Designing a nanobody against a putative nickel-responsive regulator

The target is a putative nickel-responsive regulator from the PVC group: MKKSNTTAEAGIARLSLSLPNGLAAALDGLVKDKGAASRSALVADLVRDAVTEHRSRKGRQKIAGTVTLVYDHHARNLQAKLTDLQHGAEGLIVSVMHVHLSHHDCLEVLAVRGAAHKVRTLADRLGAVRGVKHAKLTITTTAEHQGQP

The starting nanobody, numbered sequentially rather than by an antibody scheme, is: EVQLVESGGGLVQPGGSLTLSCAASGFTVSNYRMAWYRQAPGKKRELVAGIFSTGVLRYMDSVKGRFTISRDNAKNSVYLQMNSLRAEDTAVYYCATNTNPGYYGVNYPSNLDLWGQGTLVTVSS

Folding the sequences together gives this model.
């Protein structure tokens, strides 16, 4: 008969944190606003997000994510320059969503997947284009990382 | 605390050169998109140059070929080498960034949340 006490159950580390009073109040507000199950659950999510972002900066590992752009579509040559950059990065871009926000602004969301350094270089190039008002890269791990048994 | 401190401004003759420095504390500049802006009297702040974390560079047209932005990671600093200076380059020069490392734009000052106090460059004979 096999003893069951050797299972590699996920361990929980217990730790204490000290925060400035204003930041602690902001954290409690965030717990409420996001509907998090607890303060600890929210902190775990925040730490997980920060670790994911840190990994993506350093590694050649494959990542997935989005590049969100807002730009003035009336800027001369802007559309052509963005198209050229996207064609040069076709191996990284999975899909594109394009939305007219107003007469002047377009939103594009590029779903990206590839080596972290290549995705970050693409984001840098897009953010550097004259007329781009907003550029943000949001990264997650690939299914290979999340699905590991 | 995070902070940017510019230095190196001064009075210089047309055709002269000047090197501006931006020292950062509280964060690692190589993880961010760093920009130089300038503001002449009575004018809006305008982007001069940007250096992105992967080394991608951005210059405004009027300074391209004359100015060079660079980064020294060991000193946690960004530099603006200004050559062939003209009277129109007279301005207060600012170093700036967005403190969110996921933000990749430098083109619009309203989207940058950390600014130095500025350093004055005067180009005059």

Every structure here is predicted, and every binding outcome is computed from those structures rather than measured.

1. The first trial changes the binder by F52R and S53P, both in CDR2, and predicted binding suffers badly. In the starting design, F52 rests against the target's D124, G127 and A128, while S53 hydrogen-bonds to that same D124. The variant has no reliable placement on the target. Arginine may be a poor substitute for a flat ring lying on a helix, and proline may distort the loop, but the trial cannot separate the two.

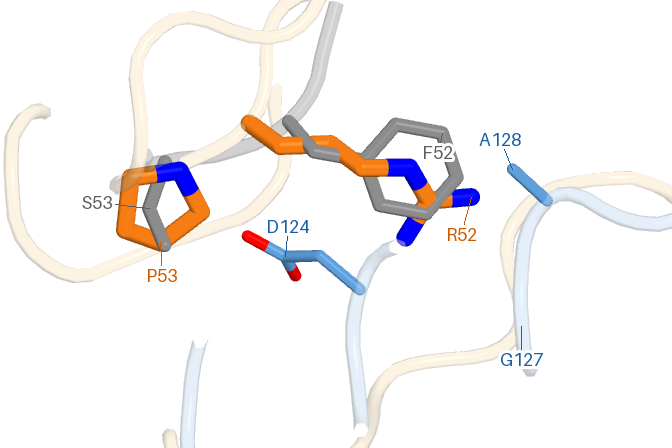
F52R and S53P beside target D124, G127 and A128, with old side chains in gray, new ones in orange and target residues in blue. Each close-up shows one of several predicted models, with close polar atoms joined by dashes; the text counts only contacts that most of the models share.

2. Compared with the starting design, Y108S in CDR3 is predicted to bind better. The tyrosine touches the target's V132 and K133, whereas serine keeps only K133, and the binder's Y103 gains contact with target A135. Removing the ring may let the loop settle more comfortably along the target's strand. Y108S is carried forward.

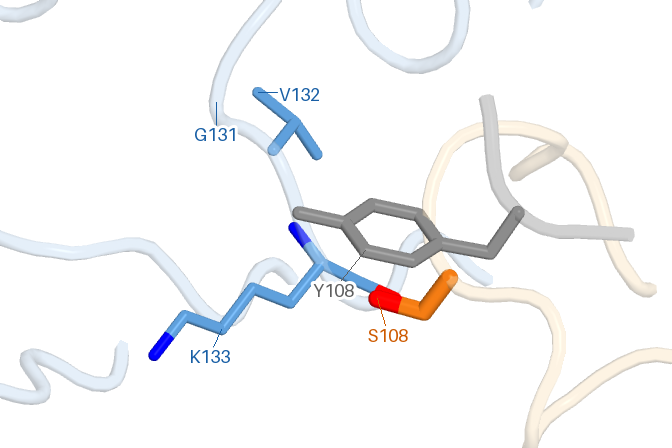
Y108S with target G131, V132 and K133.

3. The likely effect of Y103W with Y104V, both in CDR3, is little change in predicted binding. In the best design so far, Y103 hydrogen-bonds to the backbone of target K133 and lies against H134 and A135, while tryptophan meets A135 and K136. Valine at 104 gives up a hydrogen bond to target R120 and contact with D124 and L137, but still touches A123 and A135 and keeps its backbone bond to A135. Elsewhere, binder N111 gains a hydrogen bond to target H134, and binder S108 leaves target K133. Gains and losses may cancel, and the pair is not kept.

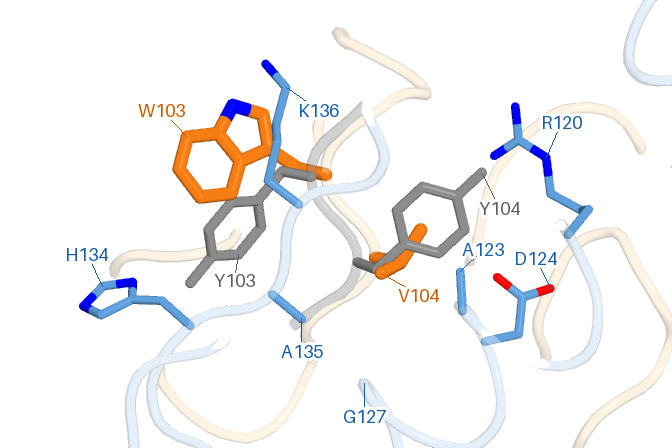
Y103W and Y104V among target R120, A123, D124, H134, A135 and K136.

4. The binder takes on F52L in CDR2 and G102T in CDR3, and predicted binding weakens. Leucine still reaches target D124 and A128 but misses G127. Threonine preserves the backbone hydrogen bond to target L137 and adds contact with K136, while binder Y103 slips off target A135. A ring may cover the shallow patch at the target's glycine better than leucine does, though either mutation could be responsible. Both are dropped.

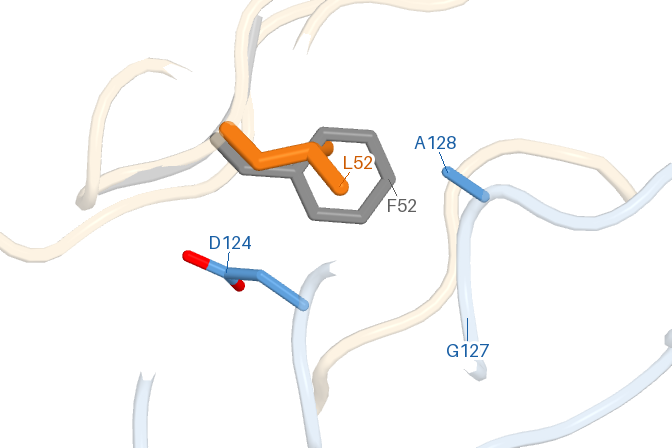
F52L against target D124, G127 and A128.

5. Against the best design so far, N107Q in CDR3 is predicted to bind far worse. Asparagine hydrogen-bonds to the target backbone at G127, V129 and V132, where a helix gives way to a loop. Glutamine bonds to V129 and G131 instead, and binder Y103 loses its hold on target K133 and A135. The amide is the same but sits one carbon farther out, which suggests that this site depends on exact reach.

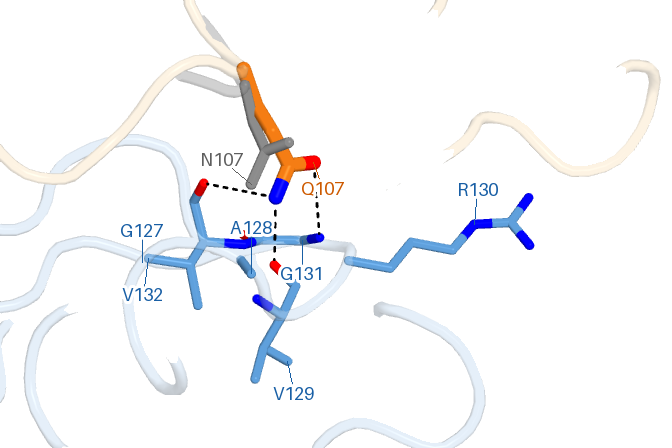
N107Q beside the target stretch from G127 to V132.

6. The expected effect of G102P in CDR3 is much weaker binding. Glycine makes a backbone-to-backbone hydrogen bond with target L137, and with proline there, no dependable complex emerges. Proline lacks a backbone NH and restricts the shape of the chain, either of which could spoil pairing with the target's strand.

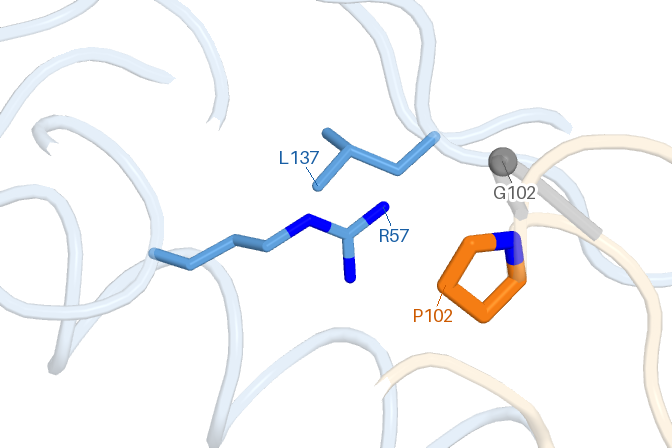
G102P, laid onto the earlier design's pose, with target R57 and L137.

7. The mutation Y103K goes into CDR3, and a large loss of predicted binding follows. Tyrosine engages target K133, H134 and A135, but the lysine variant cannot be placed with confidence. A plausible cause is repulsion, since the new positive charge would sit near the target's K133 and K136.

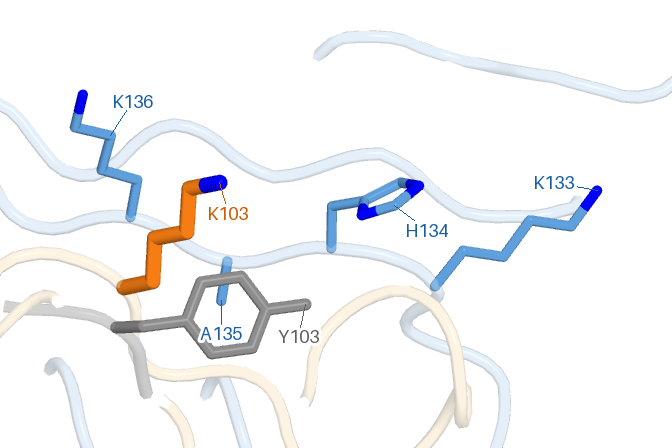
Y103K alongside target K133, H134, A135 and K136.

8. Relative to the best design so far, N31D in CDR1 is predicted to bind about equally well. Asparagine has no consistent partner on the target, whereas aspartate forms a salt bridge with target R57. The attraction may only just repay the cost of pulling water away from both charges. The binder keeps N31.

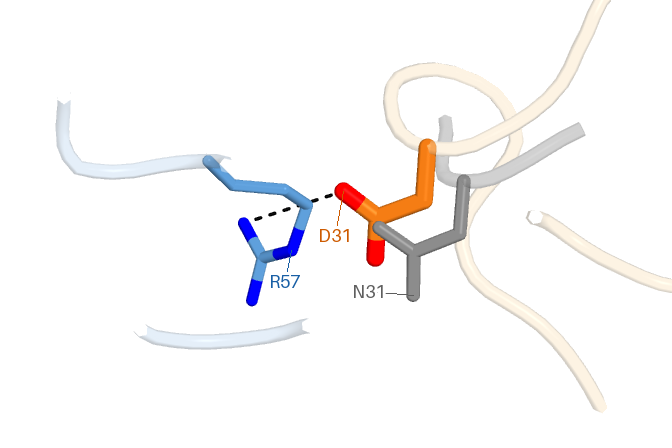
N31D with target R57.

9. The computed effect of F52T in CDR2 with N107S in CDR3 is that binding gets far weaker. The pair removes both the ring that covers target D124, G127 and A128 and the amide that bonds to the backbone of G127, V129 and V132. No convincing binding mode remains. The smaller side chains may fall short of these partners, but their separate costs are unknown.

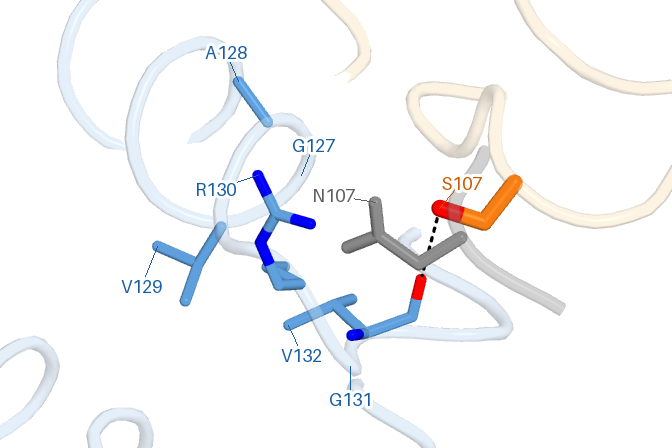
N107S near target residues G127 through V132.

10. The binder is changed by Y103H, and its predicted binding declines. Histidine only grazes target A135 and K136, losing the tyrosine's hydrogen bond to the K133 backbone and its contact with H134. The smaller ring seems to give up those interactions without offering much in return, so Y103 stays.

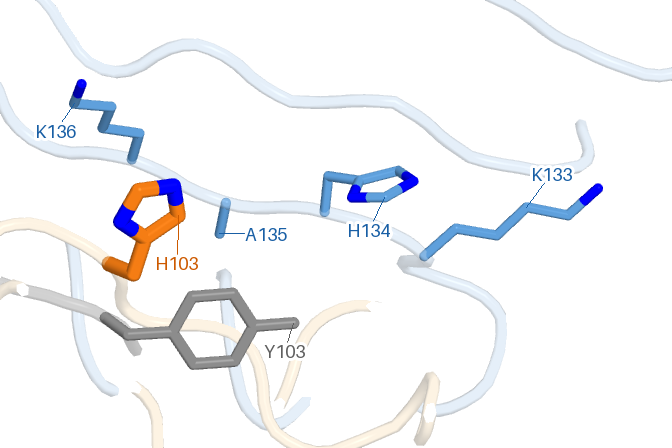
Y103H next to target K133, H134, A135 and K136.

11. Versus the best design so far, G102A with S108M in CDR3 is expected to bind about the same. Alanine keeps the backbone bond to target L137 and adds contact with K136, while methionine leans on target K133 as serine does. Both positions appear to have some room for a larger side chain, but neither mutation is adopted.

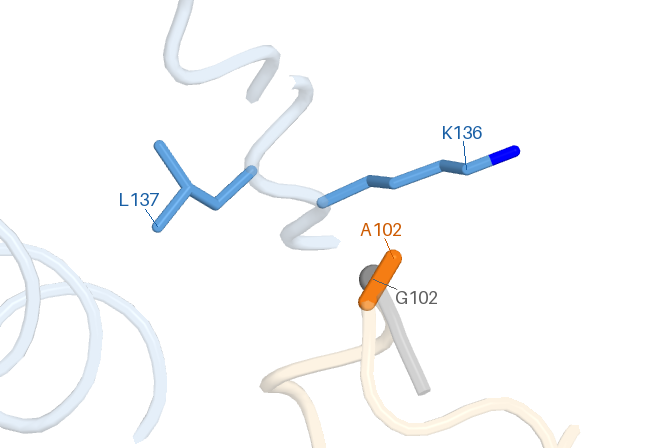
G102A with target K136 and L137.

12. The predicted effect of T54S in CDR2 with Y104V in CDR3 is stronger binding. Serine keeps the hydrogen bonds to target D124 and the contact with T121, but no longer touches R120. Valine again holds target A123 and A135 while letting go of R120, D124 and L137. The backbone of binder P101 now bonds to target R120, although binder Y103 and N107 lose their bonds to target K133 and G127, respectively. Trimming both side chains may ease crowding around the target's R120. Y104V has not been tried alone, so the credit belongs to the pair, and both are carried forward.

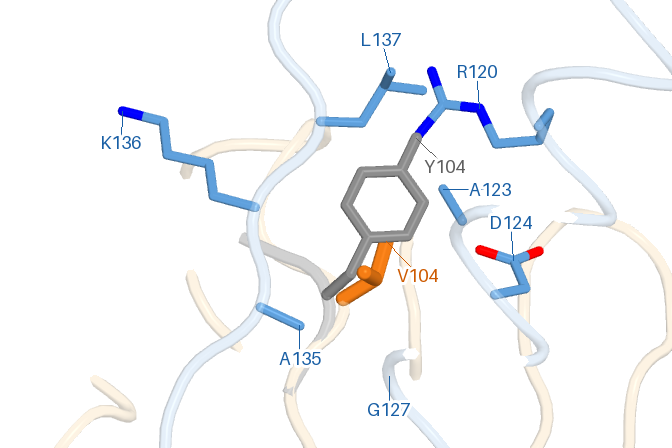
Y104V among target R120, A123, D124, A135 and L137.

13. With G105Y in CDR3, predicted binding falls sharply. The backbone hydrogen bond from this position to target A135 survives, but the nanobody shifts on the target. Binder P101, V104 and N107 lose their contacts with target R120, A123 and V129, respectively. There is probably no room for a bulky ring here unless the binder moves.

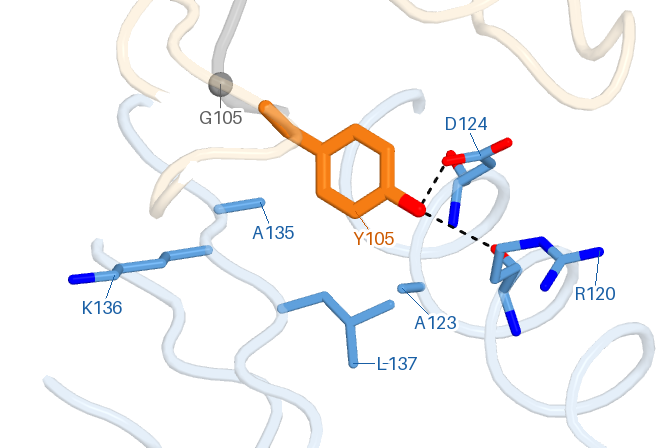
G105Y, with the old binder laid onto the new pose, near target R120, A123, D124 and A135.

14. Set against the best design so far, F52N in CDR2 with N107D in CDR3 is predicted to bind far worse. The ring on target D124, G127 and A128 is gone, as is the amide that bonds to V129 and V132, and the variant finds no trustworthy pose. Aspartate is about the size of asparagine but cannot donate hydrogen bonds to backbone carbonyls. That may matter, although the change at 52 could also account for the result.

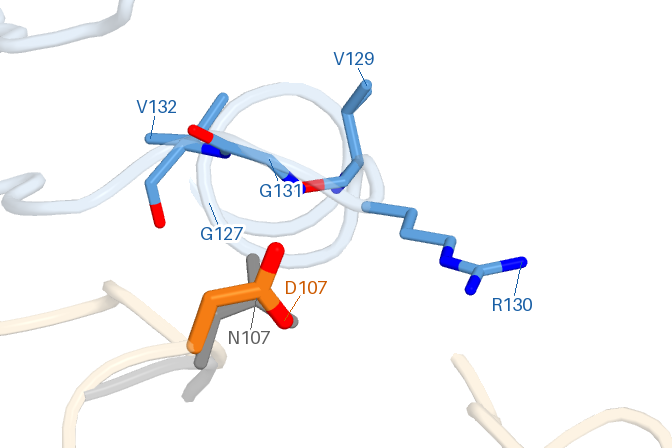
N107D, laid onto the earlier design's pose, with target G127, V129, R130, G131 and V132.

15. The modelled effect of R58D in CDR2 is much weaker binding. Arginine sits close to the target's R130, so reversing its charge might look attractive. Yet it also lies against target R130 and A128 and hydrogen-bonds to the A128 backbone, while aspartate merely touches A128. Binder P101, N107 and N111 also lose hydrogen bonds, to target R120, V129 and K133, respectively. Arginine's reach and hydrogen bonding apparently outweigh the repulsion.

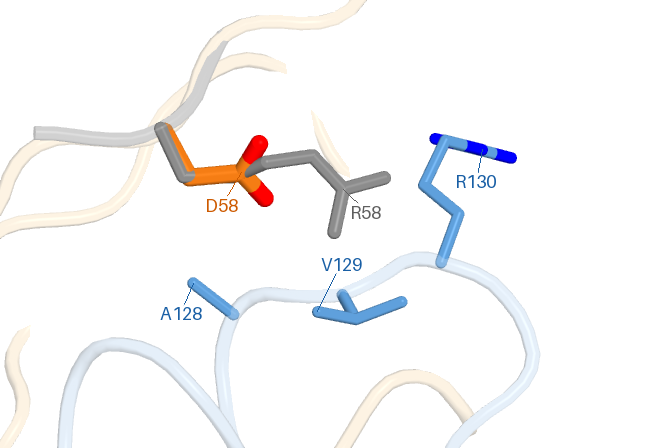
R58D beside target A128, V129 and R130.

16. The binder receives Y103D and N111E in CDR3, and predicted binding improves. Aspartate trades the tyrosine's contacts with target H134 and A135 for a salt bridge with K136. Glutamate rests on target H134 and hydrogen-bonds to it, replacing the asparagine's bond to the K133 backbone. Binder N31 gains a hydrogen bond to target R57, and the backbone of binder P101 switches from target R120 to K136. Acidic side chains plausibly suit this lysine-bearing strand, though the share of each is unknown. Both are carried forward.

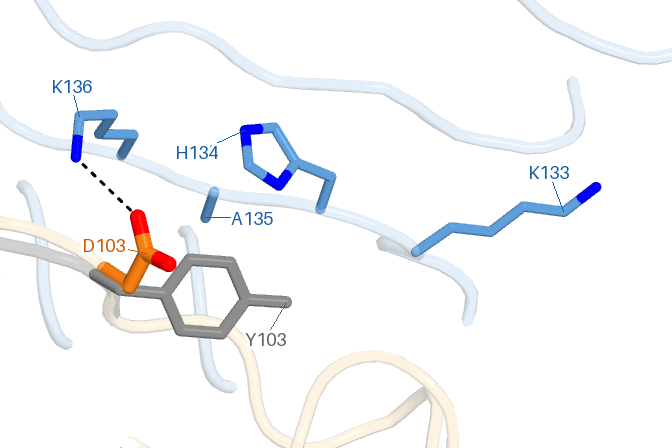
Y103D with target K133, H134, A135 and K136.

17. Compared with the best design so far, V104I with N107R in CDR3 is expected to bind far worse. Isoleucine keeps the valine's contacts and adds target K136 and L137. Arginine abandons the backbone of target V129 and V132 for a hydrogen bond to H134. Binder N31, S54 and P101 lose contact with target R57, T121 and K136, respectively. Given the result for N107Q, the longer side chain at 107 is the likelier cause, but this trial does not isolate it.

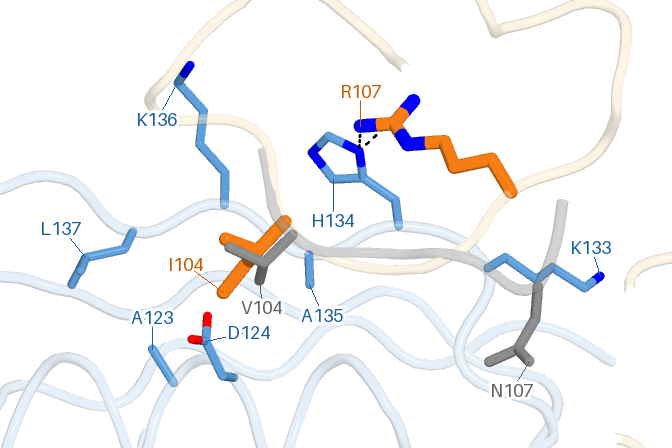
V104I and N107R among target A123, H134, A135, K136 and L137.

18. The likely effect of F52H with S53R in CDR2 is a steep drop in predicted binding. Beforehand, F52 covers target D124, G127 and A128, and S53 only brushes D124. Afterwards, the placement is too uncertain to read contacts from. A more polar ring, a bulky neighbour or both may disturb the fit against the helix.

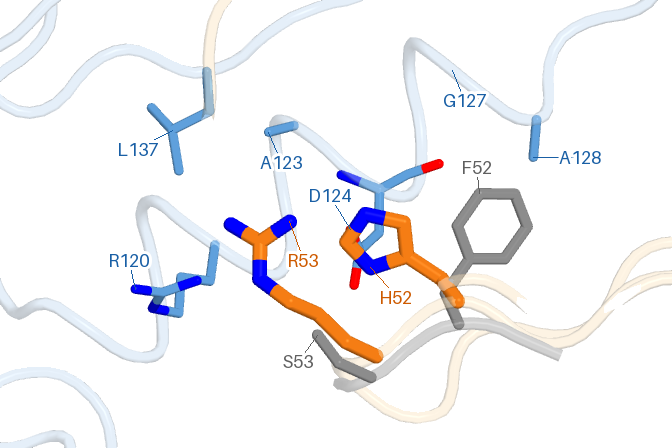
F52H and S53R, laid onto the earlier design's pose, near target R120, D124, G127 and A128.

The best design overall comes from trial 16. It carries T54S, Y103D, Y104V, Y108S and N111E, has a confidently modelled interface, and is predicted to bind far better than the starting nanobody.

Its sequence is: EVQLVESGGGLVQPGGSLTLSCAASGFTVSNYRMAWYRQAPGKKRELVAGIFSSGVLRYMDSVKGRFTISRDNAKNSVYLQMNSLRAEDTAVYYCATNTNPGDVGVNSPSELDLWGQGTLVTVSS

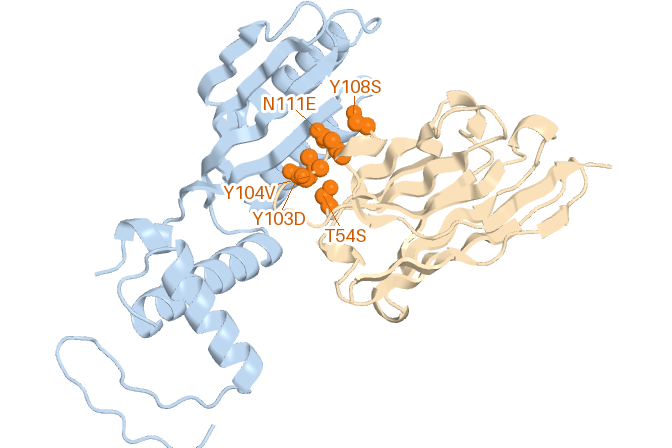
The whole final complex, with the target in pale blue, the binder in pale orange and the side chains that differ from the start as orange spheres.

So what does this target want from a binder? Along its helix, the predictions favor a CDR2 with phenylalanine at 52 covering target D124, G127 and A128, a small hydroxyl side chain at 54 bonding to target D124, and arginine at 58 reaching the backbone of target A128. Every variant lacking F52 fares worse, although each also carries a second mutation. Binder V56 lies against target D124 and R125, but is never varied.

Along the target's loop and strand, the predictions favor a CDR3 that bonds to the backbone. That means asparagine at 107 for target V129 and V132, and main-chain pairing from binder 102 and 104 to target L137 and A135. They also favor serine over tyrosine at 108, valine at 104 together with serine at 54, and the acidic pair D103 and E111 facing target K136 and H134.

The predictions argue against proline at 102, lysine or histidine at 103, a bulky ring at 105, aspartate at 58 and a longer side chain at 107. On this surface, they tend to favor preserving the fit to the target's backbone over simply adding a side-chain contact.